The target was the nucleoid-associated protein KDK54_10330, from Leptospiraceae.

Target sequence: MLGKKLGQLSDTLSKMKDMKKQMAAAQKRIALIRVTATAGAGMVDVTVSGDGIVTNIKIKKELFEGDDVKMLEDLILSATNEALKKSKEAMAHELKSVTGGMDTSELGKMFGLDGD

Starting nanobody, numbered sequentially rather than by an antibody scheme: QVQLQESGGGLVQAGGSLRLSCAASGSISSFYAVGWYRQAPGKEREFVAGILRNGERVYADSVKGRFTISRDNAKNTVYLQMNSLKPEDTAVYYCAVDDDEKYTVFGTSDDDWDYWGQGTQVTVSS

A model of the two together, with the target as the first chain:
């Protein structure tokens, strides 16, 4: 019985090592994801990486020259929050494809994405 | 319908340089993203470099500092300048475009790319 128990432990450790390698590779790919959201019919574009970094903000000159700071602030806020939301969805989708369809609830708990 | 044609591949010695071009038959300025992928024999296609419509550039770790992606909207062409080439860079190089304005995933399979070129061979001899 000892040889079977040691064999099962070895298999479990090997699977855990493989999972860590796959998740590390997935994290590198997730950093390459880019999601762009827009607000104000294209007046503001915000791009966010899959790991949640805002990488670009584009504002059309017409909006800036309109001298409406509140409108500008509102559009940036809207586009940023939408891009962040969609980047989290894209990250979850990529993790699901790598983990063989592991439940998004399980992934959220593993990475702290759901309800912290 | 968008047609993409790669050119500029060939045989080069290690340490050498090549410049790949991807010419589009449609308006390249309307695409959300343009990317370069490569596939070596017996290996899966892998991401090399990409450029977003907003001008942001993204590179795989294996090519950072050696490759530079650029875009010329007037010529409807995207370029990949490849310097300090290594034998492991040997592959068929493909350009691809993503016409979807929602998001692009550069580091994964080709599910999000709408159009692909035919490919150009790059061979780096030691």
């Amino acid at each position: 019985m000892l040889g079977k128990k040691l064999g099962q432990l070895s298999d479990t450790l090997s699977k855990m090592k493989d999972m860590k390698k796959q998740m590390a590779a997935a994290q590198k790919r997730i950093a390459l994801i880019r999601v762009t959201a827009t607000a104000g019919a294209g007046m503001v574009d915000v791009t966010v990486s899959g790991d949640g970094i805002v990488t670009n903000i584009k504002i059309k000159k017409e909006l800036f020259e309109g001298d409406d700071v509140k409108m500008l602030e509102d559009l940036i806020l809207s586009a940023t929050n939408e891009a962040l939301k969609k980047s989290k969805e894209a990250m979850a989708h990529e993790l699901k494809s790598v983990t063989g369809g592991m439940d998004t609830s399980e992934l959220g708990k593993m990475f702290g994405l759901d309800g912290d | 319908q968008v047609q993409l044609q790669e050119s500029g591949g060939g045989l080069v010695q290690a340490g050498g340089s090549l410049r790949l071009s991807c010419a589009a038959s449609g308006s390249i300025s309307s695409f959300y993203a343009v990317g370069w992928y490569r596939q070596a024999p017996g290996k899966e296609r892998e991401f090399v470099a990409g450029i977003l419509r907003n001008g942001e550039r993204v590179y795989a770790d294996s090519v950072k500092g050696r490759f530079t992606i650029s875009r010329d909207n007037a010529k409807n062409t995207v370029y990949l300048q490849m310097n300090s080439l290594k034998p492991e860079d040997t592959a068929v190089y493909y350009c691809a475009v993503d016409d979807d304005e929602k998001y692009t995933v550069f580091g994964t399979s080709d599910d999000d790319w709408d159009y692909w070129g035919q490919g150009t061979q790059v061979t780096v001899s030691s």

All structures and binding outcomes described here came from prediction, not from measurement.

The first variant put histidine in place of the binder's Tyr32, in CDR1, and came out level with the start in the prediction. Tyrosine had rested against the target's Thr36 and hydrogen-bonded to it, while histidine made no lasting contact, so those interactions seemed dispensable here. The starting sequence remained the working design.

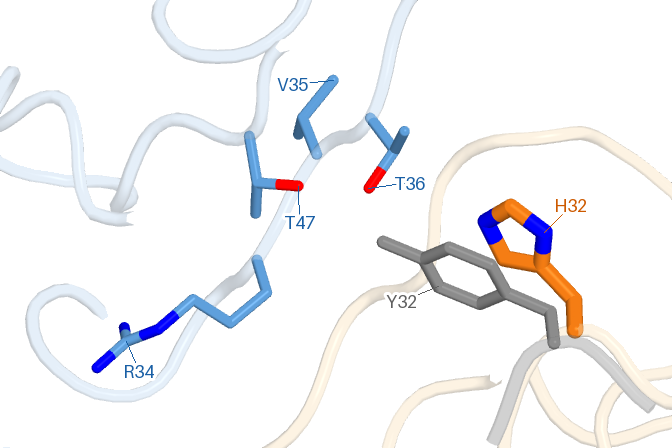
Histidine in place of Tyr32 near target Thr36, with the old side chain gray, the new one orange and target residues blue. Only one of the repeated predictions is pictured each time, with dashes for its possible hydrogen bonds; the text counts only contacts that most of the models share.

Next came arginine in place of Tyr59 in CDR2 and aspartate in place of Phe106 in CDR3, a pair predicted to be very harmful. The tyrosine had only grazed target Leu32, whereas the phenylalanine had lain against Leu32 and Arg34. The model could not place this variant reliably. Trading a packed ring for a charge was a plausible cause, though neither mutation was isolated.

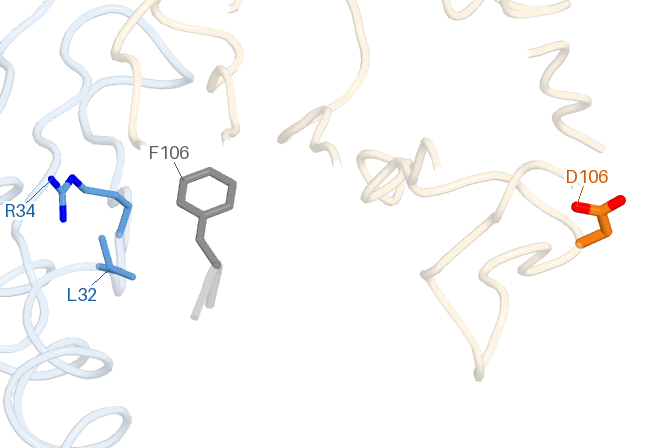
Aspartate in place of Phe106, overlaid on the earlier pose beside target Leu32 and Arg34.

With aspartate in place of the binder's Val58 and lysine in place of Thr108, the prediction fell far behind. Valine had nestled against target Leu32 and Arg34, and threonine had brushed Arg29 and Glu94. No dependable pose emerged, perhaps because a carboxylate suited the greasy leucine poorly.

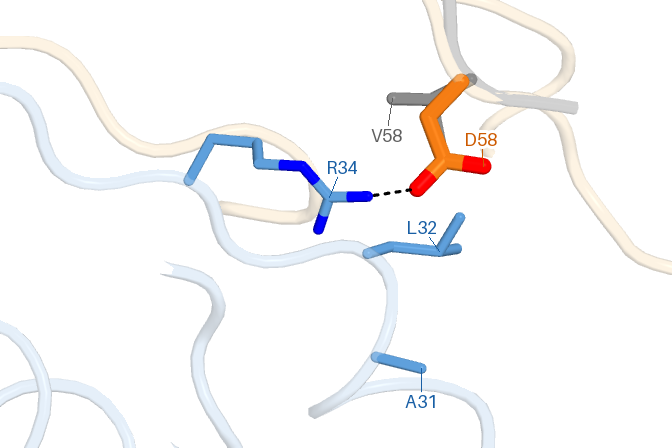
Aspartate in place of Val58, with target Ala31, Leu32 and Arg34.

Glycine in place of Tyr32, with isoleucine in place of Glu56, made the nanobody much less likely to bind, by the model. Its position became uncertain. Besides removing the tyrosine from target Thr36, the pair took away a glutamate that had formed a salt bridge with target Arg34 and a hydrogen bond with Thr55. An isoleucine side chain could supply neither.

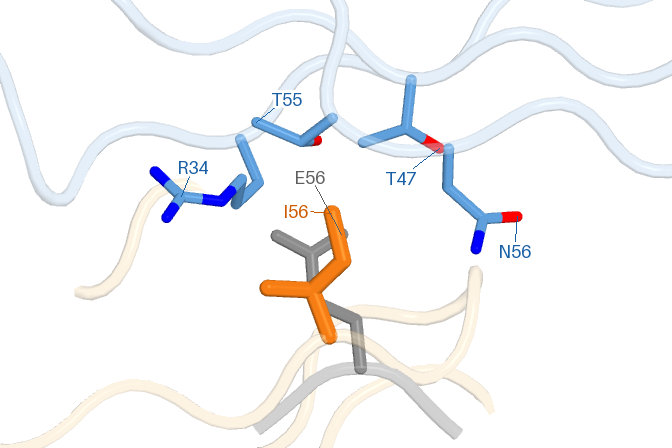
Isoleucine in place of Glu56, overlaid on the earlier pose beside target Arg34 and Thr55.

Aspartates in place of the binder's Tyr32 and Asn54 were predicted to be harmful. The asparagine had hydrogen-bonded to target Thr47 and Asn56 and leaned on Lys58. Losing its hydrogen-bond donor may have mattered, as may the charge introduced near target Thr36, but there was no trustworthy pose to check.

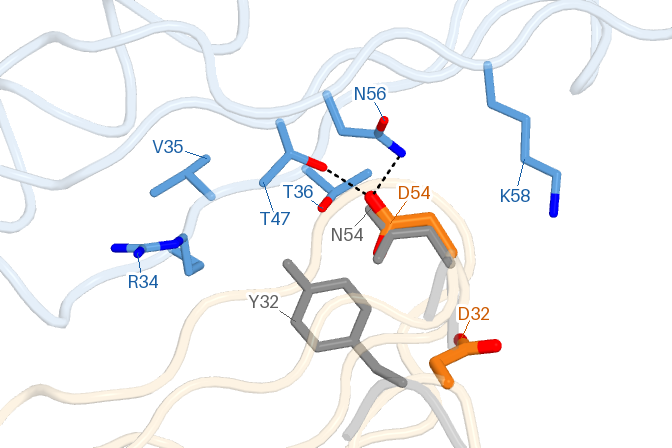
Aspartates in place of Tyr32 and Asn54, with target Thr36, Thr47, Asn56 and Lys58.

In CDR3, glutamate in place of Lys102 and leucine in place of Tyr103 were predicted to be harmless. Glutamate kept the backbone hydrogen bond to target Thr36 and added a salt bridge to Lys86. Leucine still touched target Val35 but not Ala90, and the binder's Val105 lost target Glu94. Gains and losses may have cancelled, and the working design stayed unchanged.

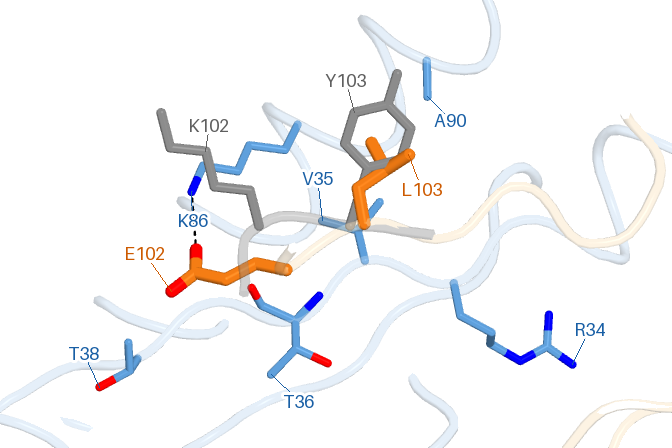
Glutamate in place of Lys102 and leucine in place of Tyr103, with target Val35, Thr36, Lys86 and Ala90.

A variant with arginine in place of Tyr103 and tryptophan in place of Phe106 came out behind in the prediction. The original rings had covered target Val35 and Ala90, and Leu32 and Arg34, respectively. The larger tryptophan may have fitted badly, but without a reliable pose the cause stayed open.

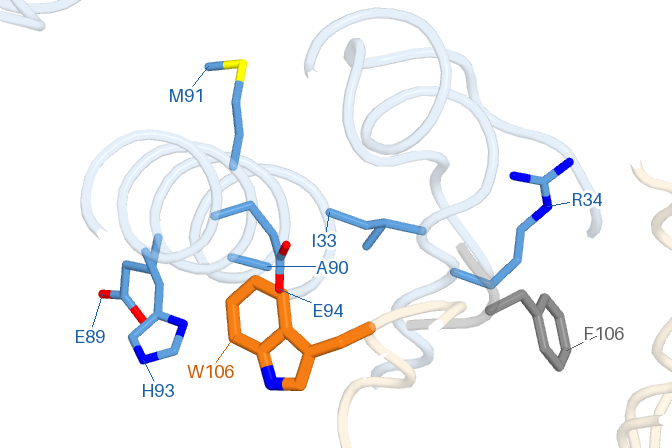
Tryptophan in place of Phe106, overlaid on the earlier pose near target Ile33, Arg34, Ala90 and Glu94.

Arginine in place of Tyr103 was then paired with arginine in place of Ser109, and the prediction put this variant ahead. The pose shifted. Arg103 held no steady contact, but position 109, previously idle, now formed a salt bridge with target Glu94 and a hydrogen bond with Ser97, despite lying against the target's like-charged Arg29. Those contacts suggested a role for Arg109, although it was never introduced alone. Both mutations entered the working design.

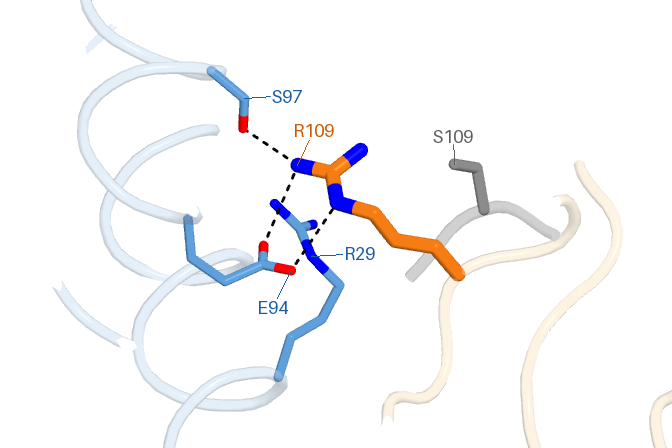
Arginine in place of Ser109, with target Arg29, Glu94 and Ser97.

Phenylalanine in place of the binder's Gly107 was predicted to be helpful, and was kept. Glycine had scarcely reached target Ile33, whereas the ring settled on Leu32, a natural hydrophobic partner. The pose moved again, with the binder's Tyr32 engaging target Thr36. Backbone hydrogen bonds to target Thr36 and Arg34, made at the start by binder positions 102 and 104, now came from 103 and 105. The gain could have reflected the new packing, this one-residue slide along the target's strand, or both.

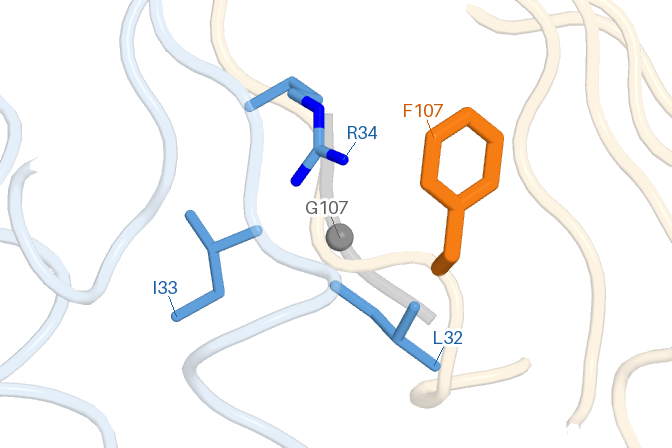
Phenylalanine in place of Gly107, with target Leu32, Ile33 and Arg34.

Phenylalanine in place of Tyr59 and histidine in place of Arg109 left the nanobody about as likely to bind, by the model, and were not adopted. Position 59 still only skimmed target Leu32, and the binder's Thr108 lost its packing there. Histidine replaced the salt bridge to target Glu94 with a hydrogen bond, suggesting that a polar partner could suffice.

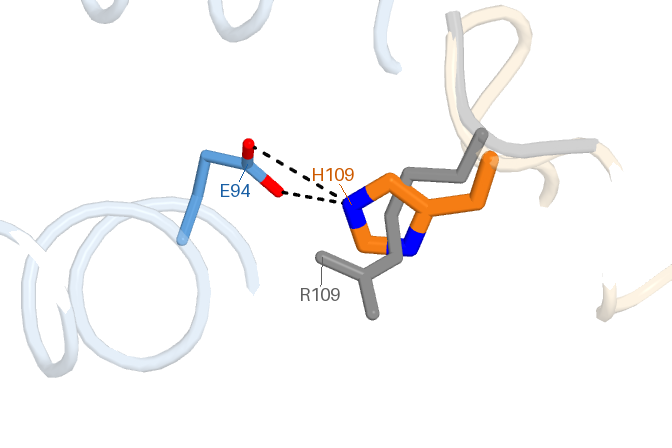
Histidine in place of Arg109, with target Glu94.

On its own, leucine in place of Phe106 fell behind the working design in the prediction. The ring had by now moved onto target Ile33 and Ala90, whereas leucine touched Ile33 and Glu94. The broad aromatic face probably filled this spot between strand and helix better.

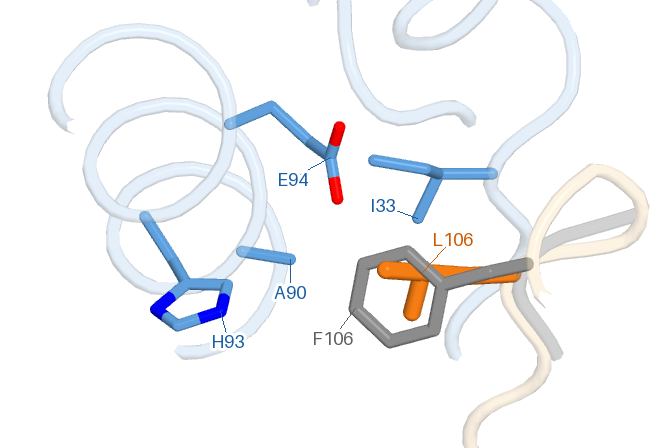
Leucine in place of Phe106, with target Ile33, Ala90, His93 and Glu94.

Tryptophan in place of the binder's Val105 made binding less likely, by the model. Valine had lain against target Arg34 and paired with its backbone. Tryptophan sat on target Val35 instead, the backbone pairing passed to binder positions 104 and 106, and Tyr32 let go of target Thr36. The extra bulk appeared to push the loop out of register.

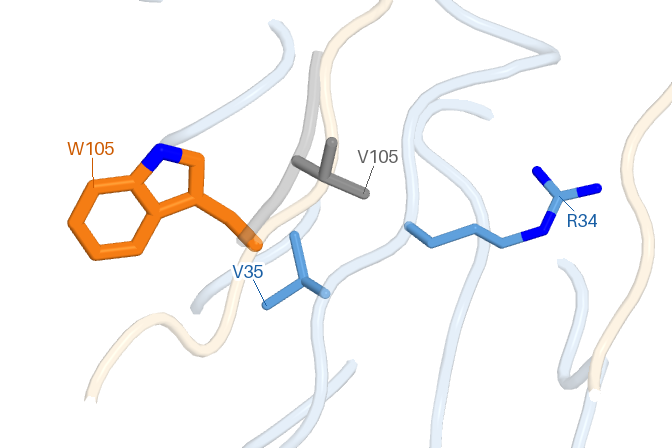
Tryptophan in place of Val105, with target Arg34 and Val35.

Asparagine in place of Arg103, together with glycine in place of Thr108, came out ahead in the prediction and became the working design. Asparagine kept the backbone bond to target Thr36 but gave up arginine's packing there and its salt bridge to Asp45. Glycine largely withdrew from target Arg29 and Leu32, while the binder's Phe106 gained contact with target Glu94. These changes, mostly losses, did not readily explain the result, though glycine may have eased the loop's turn.

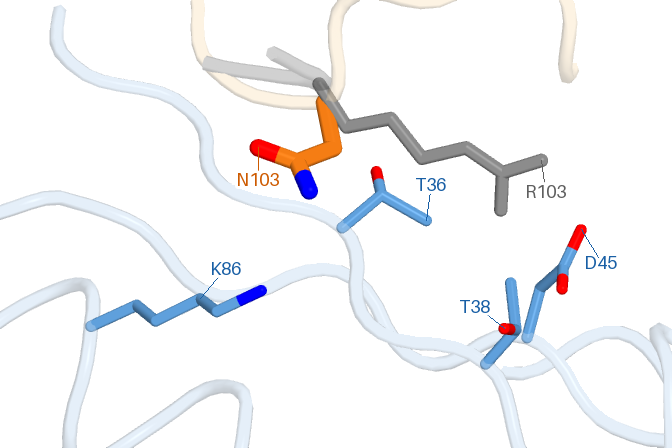
Asparagine in place of Arg103, with target Thr36, Thr38, Asp45 and Lys86.

The model judged tryptophan in place of the binder's Arg109 very harmful. The ring spread across target Arg29, Ile33 and Glu94, but the salt bridge vanished. As the pose shifted, the binder's Val105 and Phe107 lost their packing on target Arg34 and Leu32, respectively. Added surface apparently could not replace a polar partner for the glutamate.

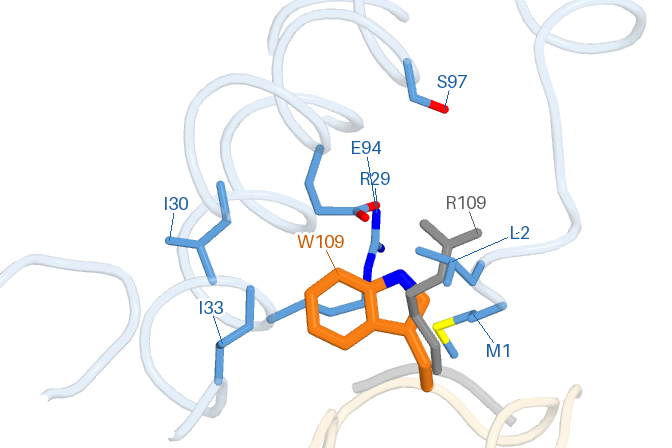
Tryptophan in place of Arg109, with target Arg29, Ile33 and Glu94.

Leucine in place of Tyr59 and proline in place of Gly108 left the nanobody far behind in the prediction. Position 59 stayed marginal, while proline pressed on target Leu32. The binder's Thr104 took up backbone pairing with target Thr36, and Tyr32 lost its hold there. Proline's rigidity may have distorted the loop, although the two mutations were not separated.

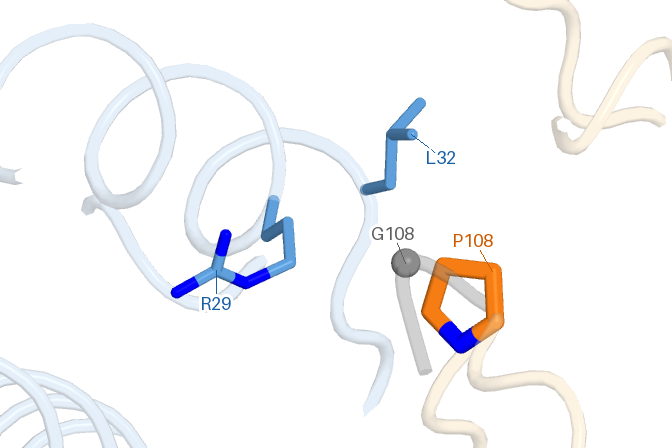
Proline in place of Gly108, with target Arg29 and Leu32.

With leucine in place of Asn103 and tyrosine in place of Thr104, the prediction was roughly a tie, and the working design stood. Leucine preserved the backbone bond to target Thr36 and added packing, and tyrosine rested on target Val35 as threonine had, though the binder's Val105 lost its packing on target Arg34. Both positions seemed tolerant of different side chains.

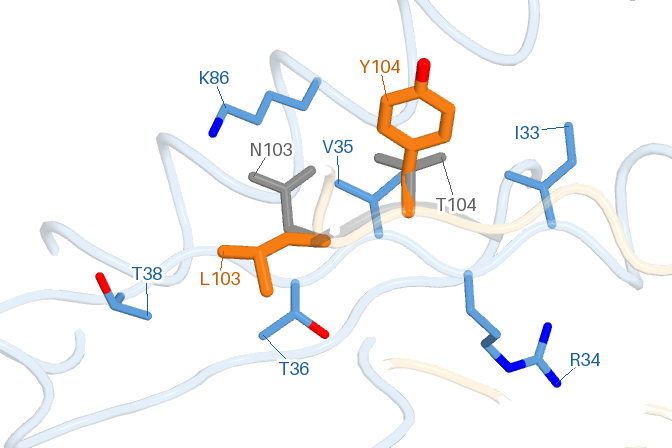
Leucine in place of Asn103 and tyrosine in place of Thr104, with target Val35 and Thr36.

Leucines in place of Phe107 and Arg109 made the nanobody far less likely to bind, by the model. Leu107 kept the backbone bond and packing with target Leu32, but neither it nor Val105 packed against target Arg34 any longer. Leu109 left target Glu94 for Arg29. Either the uncovered arginine or the lost salt bridge could have contributed.

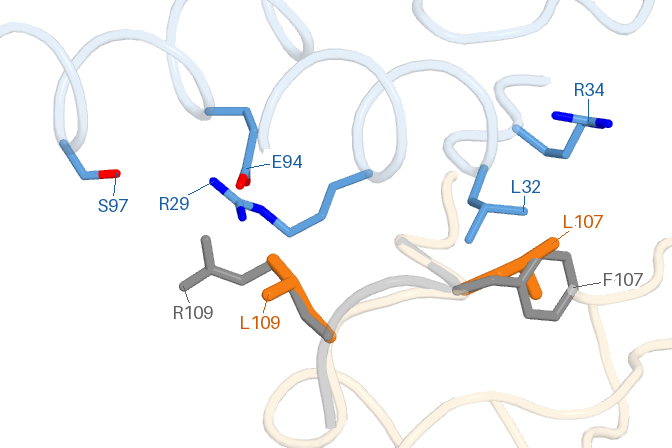
Leucines in place of Phe107 and Arg109, with target Arg29, Leu32, Arg34 and Glu94.

Aspartate in place of the binder's Phe106, this time alone, was predicted to be harmful. The ring had touched target Ile33, Ala90 and Glu94. Aspartate kept only the Ile33 packing and brought a negative charge close to Glu94, so repulsion probably compounded the loss of hydrophobic contact.

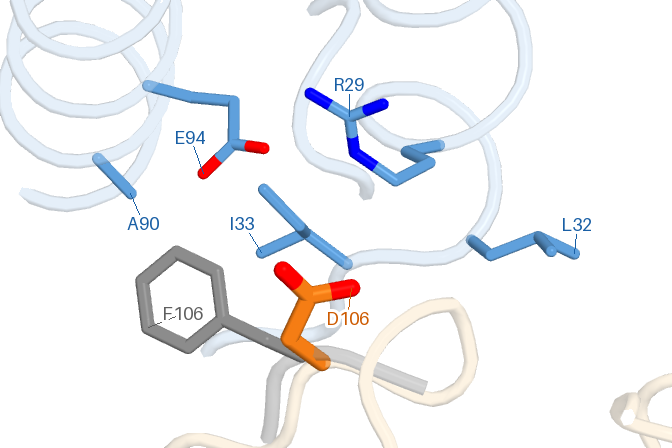
Aspartate in place of Phe106, with target Ile33, Ala90 and Glu94.

The best design overall carried asparagine in place of Tyr103, phenylalanine in place of Gly107, glycine in place of Thr108 and arginine in place of Ser109. It came out far ahead of the start in the prediction, with a confidently modelled interface.

Final sequence: QVQLQESGGGLVQAGGSLRLSCAASGSISSFYAVGWYRQAPGKEREFVAGILRNGERVYADSVKGRFTISRDNAKNTVYLQMNSLKPEDTAVYYCAVDDDEKNTVFFGRDDDWDYWGQGTQVTVSS

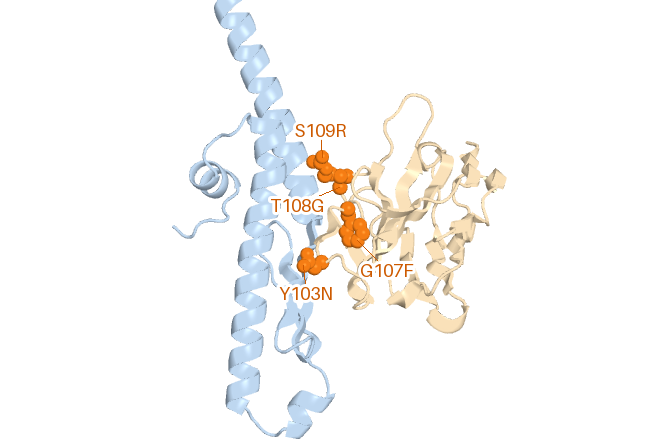
The whole final complex, with the target pale blue, the binder pale orange and side chains that differ from the start as orange spheres.

So what did this target want from a binder? The predictions favored a CDR3 running alongside the target's strand, with the backbones of binder positions 103, 105 and 107 bonded to target Thr36, Arg34 and Leu32. Side chains could vary at 103 and 104, but the model preferred compact valine at 105, phenylalanine at 106 against target Ile33 and Ala90, and phenylalanine at 107 over target Leu32 and Arg34. The favored loop continued with glycine at 108 and a polar partner for target Glu94 at 109, either arginine or apparently histidine.

Outside that loop, the predictions favored keeping Asn54 to hydrogen-bond with target Thr47 and Asn56, and acidic Glu56 and nonpolar Val58 beside target Arg34, though that evidence came only from paired mutations. The binder's Phe47 and Leu52 supplied packing that was never varied, and its Tyr32 could give way to histidine. The choices to avoid, by the model, were great bulk at 105, a smaller or acidic side chain at 106, a hydrophobic one at 109, and probably proline at 108.